# Shaping a minibinder for the signal recognition particle 19 kDa protein

The starting design is a helical minibinder of 82 residues, and its target is the signal recognition particle 19 kDa protein from the TACK group of archaea.

Target sequence: MRKLDKFIIWPVYFDINKTRKEGRRVPKNLAVVSPKILEVKEAADKLGLENEVNLEAHFPKMPWAKMGMLMVEKRESKEELIQDLARHLQKIKSQQAAQLAKR

Starting design: HEEEEKEKKIMKLYLLIMEFKDFIKKSKKISKDAKEDYEDYYKSIFGYLKMAKNMPFSEVKSELIQNYNFLSKLFEDLKAAM

The binder lays helices 2 and 3 across the target's strands and neighbouring loops. Binder Tyr41, Phe70 and Leu74 cover a patch formed by target Ile8, Met69 and Met71, while the loop before helix 2 and the end of helix 3 flank target Leu4.

All structures and binding effects here are computed, and only experiments could confirm them. Each design adds one mutation to the template, meaning the best design so far.

## Helix 2 and the end of helix 3

Problem: Binder Ala80, in helix 3, only grazes target Arg2. Does A80Q favour or disfavour complex formation?

Solution: Neither; predicted formation is about the same, and the template stays. Gln80 finds no lasting partner on the target, which suggests that the longer side chain has little to do here.

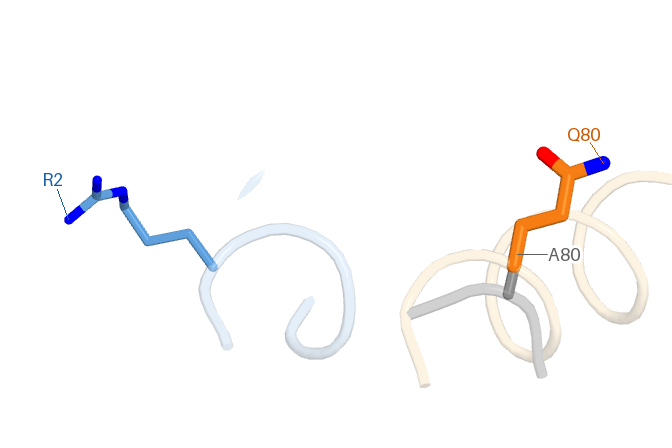
A80Q beside target Arg2, with the old side chain in gray, the new one in orange and target residues in blue. Throughout, dashed lines are the polar contacts of just the one model drawn; the discussion ignores those that don't recur across predictions.

Problem: Binder Ala34, in helix 2, rests against target Asp5. Is A34S worth synthesizing for tighter binding?

Solution: Yes, likely so. Predicted binding is far better, and A34S enters the template. Ser34 keeps the Asp5 contact and hydrogen-bonds to the backbone of target Lys6. Nearby, binder Asp33 and Asp37 settle against target Phe7, and Asp37 against target Lys78. The small hydroxyl probably fastens the helix to the strand without crowding it.

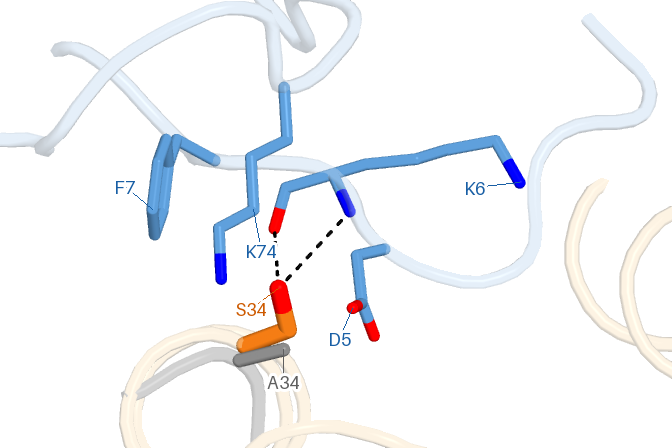
A34S with target Asp5, Lys6, Phe7 and Lys74.

Problem: Binder Asp37, in helix 2, lies against target Phe7, Ile8 and Lys78, with a hydrogen bond to the Ile8 backbone and a salt bridge to Lys78. Is binding impaired by D37W?

Solution: Yes, the prediction is far worse, so Asp37 stays. No reliable bound arrangement emerges. A bulky, neutral indole probably fits poorly and cannot replace the carboxylate's polar bonds.

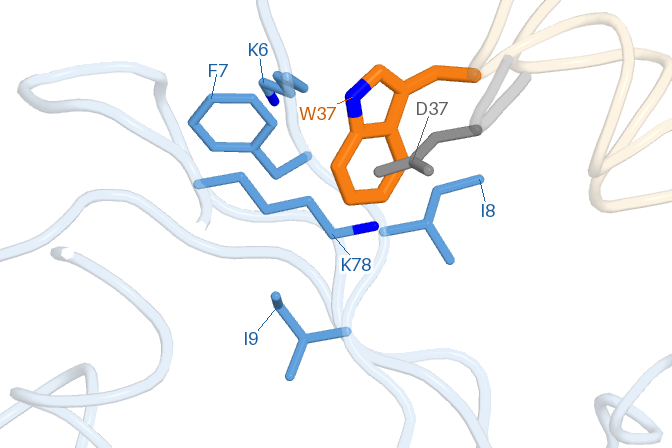
D37W with target Phe7, Ile8 and Lys78.

Problem: Binder Ala81, at the end of helix 3, touches target Lys3 and Leu4. Is complex formation favoured or disfavoured by A81Q?

Solution: Strongly disfavoured in the model, and the template keeps alanine. Gln81 touches only Leu4, and binder Asp33 and Asp37 lose their contact with target Phe7. A larger side chain here may shift how the whole binder sits.

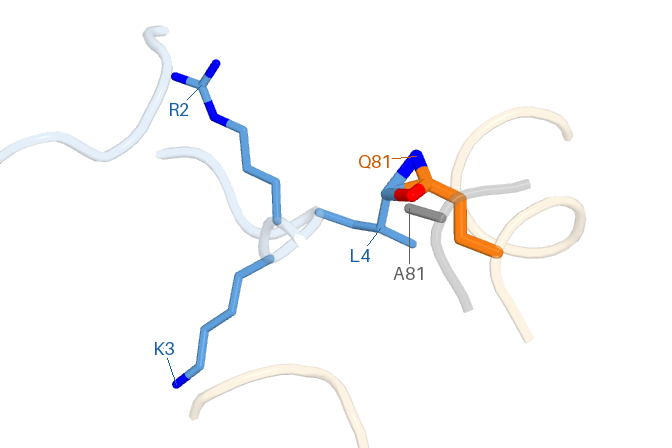
A81Q with target Arg2, Lys3 and Leu4.

Problem: Binder Asp77, in helix 3, touches target Met1 and Arg2 and hydrogen-bonds to the Met1 backbone, close to the like charge of target Glu52. Is D77T worth making for tighter binding?

Solution: No, it is predicted to bind far worse and is set aside. Thr77 has no stable target contact. Although new contacts appear elsewhere, binder Tyr38 and Tyr41 lose their packing against target Lys6 and Ile8, respectively. Releasing the target's N-terminus seems to cost more than removing the repulsion saves.

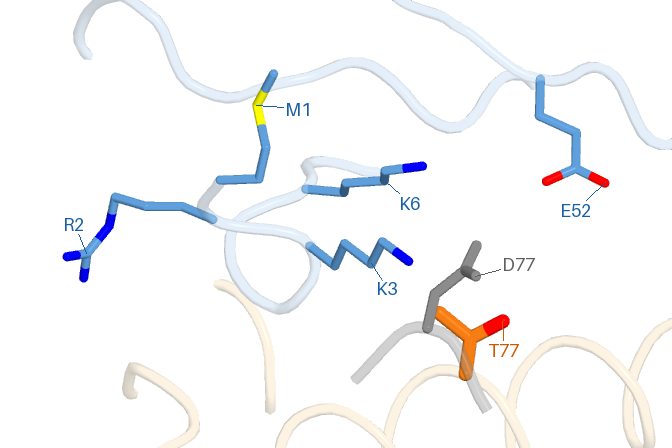
D77T with target Met1, Arg2, Lys6 and Glu52.

## Along helix 2 and at the binder's tail

Problem: Binder Asp40, in helix 2, just brushes target Pro60. Is binding impaired by D40E?

Solution: Not at all; predicted binding improves, and D40E joins A34S in the template. Glu40 hydrogen-bonds to target Trp10 and lies against Pro60, so the extra methylene plausibly supplies the reach. Among other shifts, binder Asp33 gains a salt bridge to target Lys74, while binder Ser44 loses its bond to the backbone of target His58.

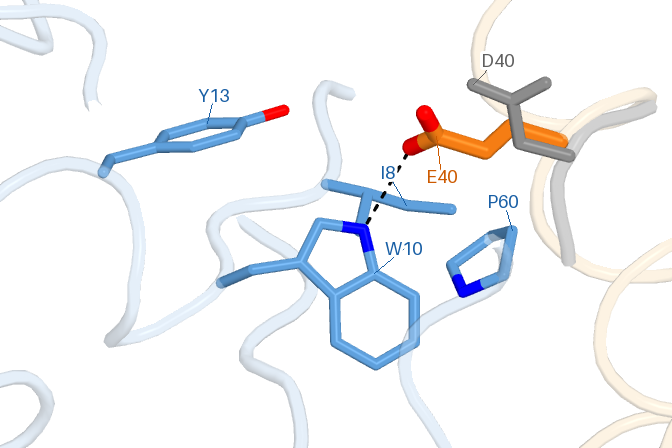
D40E with target Ile8, Trp10, Tyr13 and Pro60.

Problem: Binder Asp37 still touches target Phe7, bonds to the Ile8 backbone and pairs with Lys78. Does D37Y favour or disfavour the complex?

Solution: It is predicted to disfavour it heavily, and the template is unchanged. The design cannot be placed on the target with confidence. As with tryptophan, an aromatic ring seems a poor substitute for a compact acid.

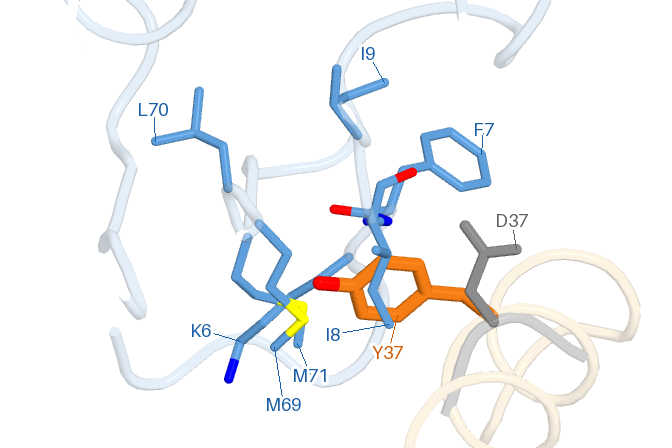
D37Y laid onto the earlier design's pose, with target Phe7, Ile8, Met69 and Met71.

Problem: Binder Met82, the last residue of the chain, leans on target Leu4. Would M82Q be worth synthesizing to gain affinity?

Solution: Probably not; computed binding looks unchanged, and Met82 stays. Gln82 only skims Leu4, so this terminal contact appears to contribute little.

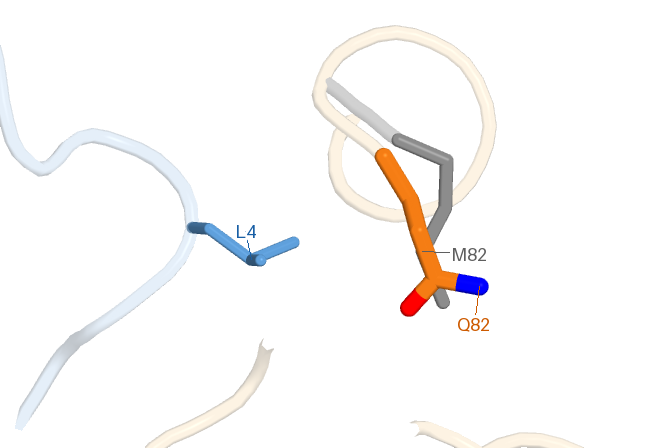
M82Q with target Leu4.

Problem: Binder Met51, in helix 2, meets target Pro63. Does M51W impair binding?

Solution: No, predicted binding is preserved, though without a gain the mutation is not carried forward. Trp51 lies against target His58 and Trp64 instead, while binder Glu40 loses target Trp10 and Pro60. The gains and losses may cancel.

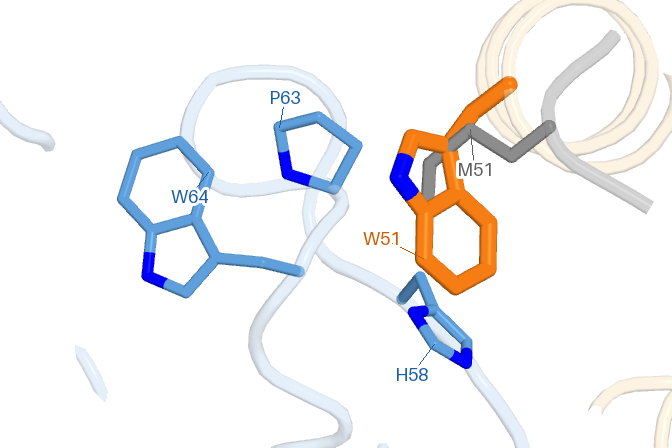
M51W with target His58, Pro63 and Trp64.

Problem: Binder Ser44, in helix 2, sits against target Pro60. Is complex formation favoured or disfavoured by S44I?

Solution: Greatly disfavoured, by prediction, so serine remains. There is no trustworthy bound structure to inspect, but branched isoleucine may be too large for the space beside this target loop.

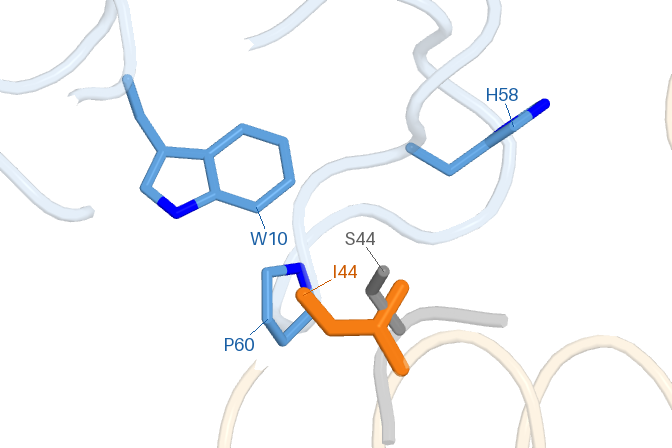
S44I with target Trp10, His58 and Pro60.

## The target's N-terminal stretch

Problem: Binder Asp77 holds target Met1 and Arg2, with target Glu52 nearby. Is D77E worth synthesizing if the goal is tighter binding?

Solution: No, it is expected to bind worse, and Asp77 stays. Glu77 forms a salt bridge with target Lys6 but gives up Met1 and Arg2, and it is still near Glu52. The loss is smaller than with threonine, perhaps because the salt bridge partly compensates.

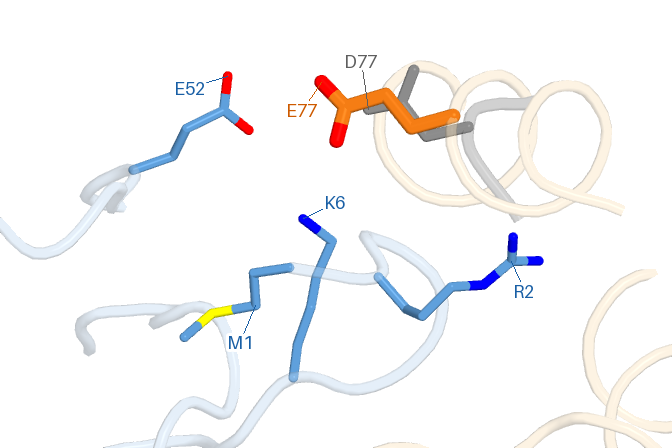
D77E with target Met1, Arg2, Lys6 and Glu52.

Problem: Binder Leu78, in helix 3, presses against target Leu4. Is binding impaired by L78G?

Solution: Yes, severely in the model, so leucine is kept. Gly78 hardly reaches Leu4, and surrounding contacts rearrange: binder Phe23 now meets Leu4, and binder Tyr38 loses its bond to the backbone of target Lys6. Glycine probably leaves a hydrophobic gap and may also loosen the helix.

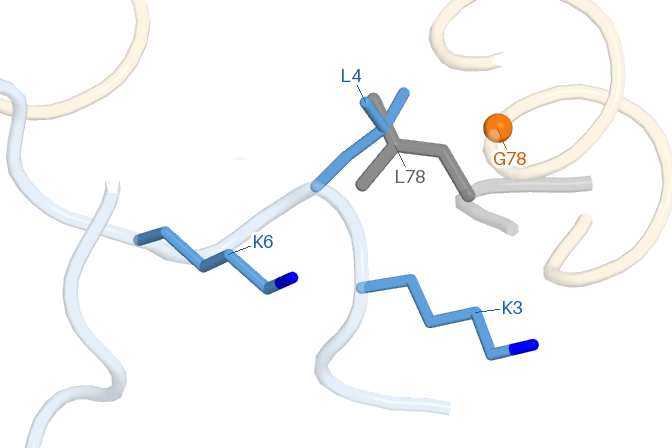
L78G with target Lys3, Leu4 and Lys6.

Problem: Binder Glu40 hydrogen-bonds to target Trp10 and touches Pro60. Does E40V favour or disfavour complex formation?

Solution: Predicted formation is strongly disfavoured, and Glu40 stays. The model finds no convincing placement. Valine is short, has no side-chain hydrogen-bond acceptor and suits helices less well, any of which could explain the preference for glutamate.

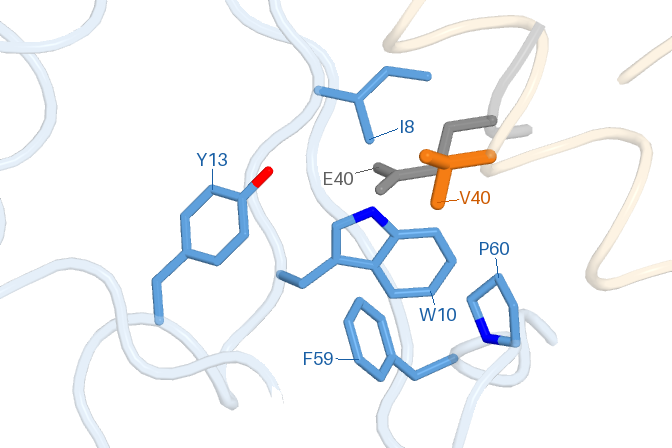
E40V with target Trp10, Tyr13, Phe59 and Pro60.

Problem: Binder Ile30, in the loop before helix 2, nestles against target Leu4. Is I30L worth making for a tighter complex?

Solution: No, computed binding is far worse, and isoleucine remains. The bound arrangement is uncertain, so contacts cannot explain such a large effect. The two residues are isomers, which suggests that the position of the branch matters.

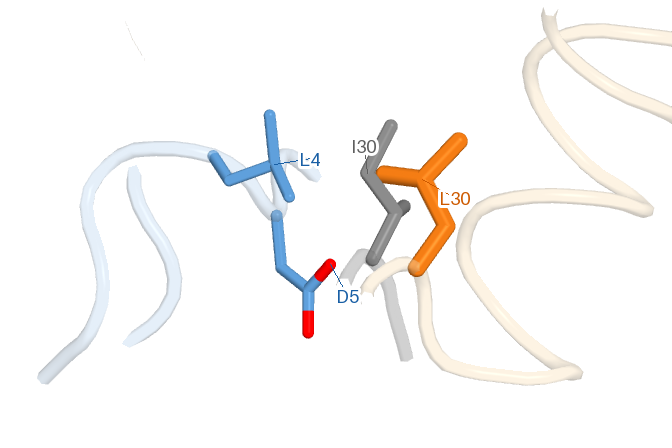
I30L with target Leu4 and Asp5.

## Around target Glu56 and His58

Problem: Binder Glu63, in helix 3, forms a salt bridge with target Lys66 and also lies against negatively charged target Glu56. Is binding impaired by E63Y?

Solution: No, it is predicted to be enhanced, and E63Y enters the template. Tyr63 rests on target Glu56 and His58, and binder Ala81 gains contact with target Arg2. Relief of the charge repulsion, together with the ring's packing, likely outweighs the lost salt bridge.

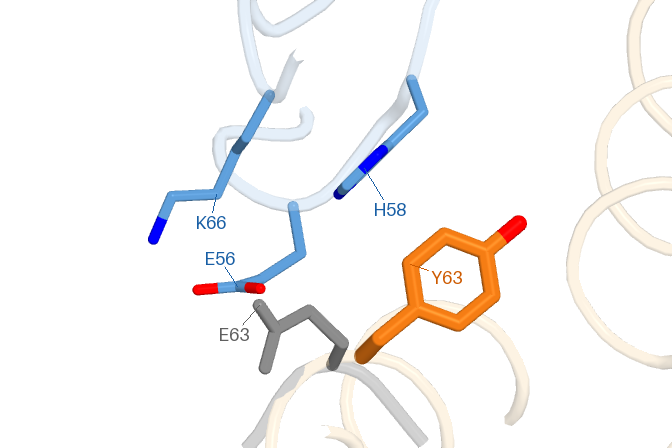
E63Y with target Glu56, His58 and Lys66.

Problem: Binder Tyr48, in helix 2, lies against target His58. Is the complex favoured or disfavoured by Y48F?

Solution: Neither; modelled formation is essentially unaffected, and the template keeps tyrosine. Phe48 makes the same contact, suggesting that the hydroxyl adds little.

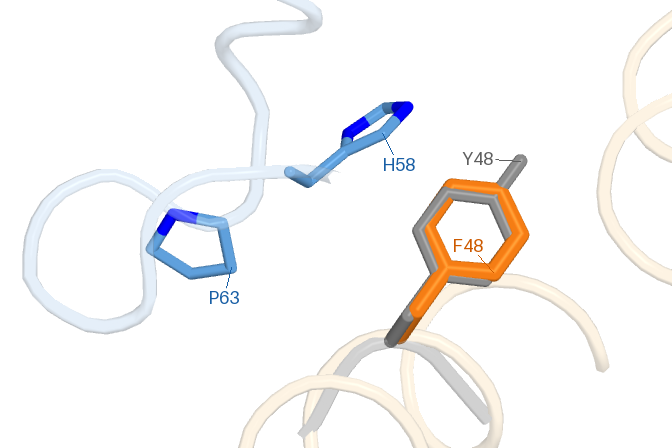
Y48F with target His58 and Pro63.

## The whole interface

The best design combines A34S, D40E and E63Y. It is predicted to bind far better than the start, and its interface is modelled with confidence.

Final design: HEEEEKEKKIMKLYLLIMEFKDFIKKSKKISKDSKEDYEEYYKSIFGYLKMAKNMPFSEVKSYLIQNYNFLSKLFEDLKAAM

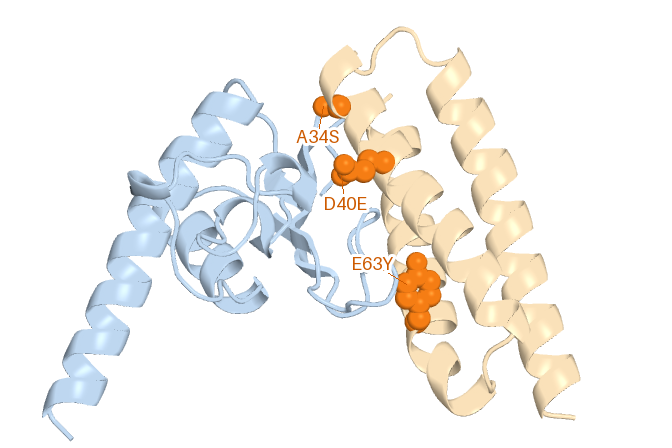
The final complex, with the target in pale blue, the binder in pale orange and the side chains changed by A34S, D40E and E63Y as orange spheres.

What does this target want from a binder? Along helix 2, the predictions favour polar side chains of well-matched length: Ser34 for the backbone of target Lys6, Asp37 for target Ile8 and Lys78, and Glu40 for target Trp10. In helix 3, they favour Asp77 at the target's N-terminus and tyrosine over glutamate at position 63, beside target Glu56. Binder Ile30 and Leu78 supply hydrophobic packing around target Leu4. Binder Tyr41, Phe70 and Leu74 still cover the strands, though no design varies them.

The predictions argue against aromatic bulk at binder position 37, larger residues in place of Ser44 or Ala81, valine at 40 and glycine at 78. Even conservative swaps at 30 and 77 reduce computed binding. Positions 48, 51, 80 and 82 tolerate the mutations tried, with no predicted gain.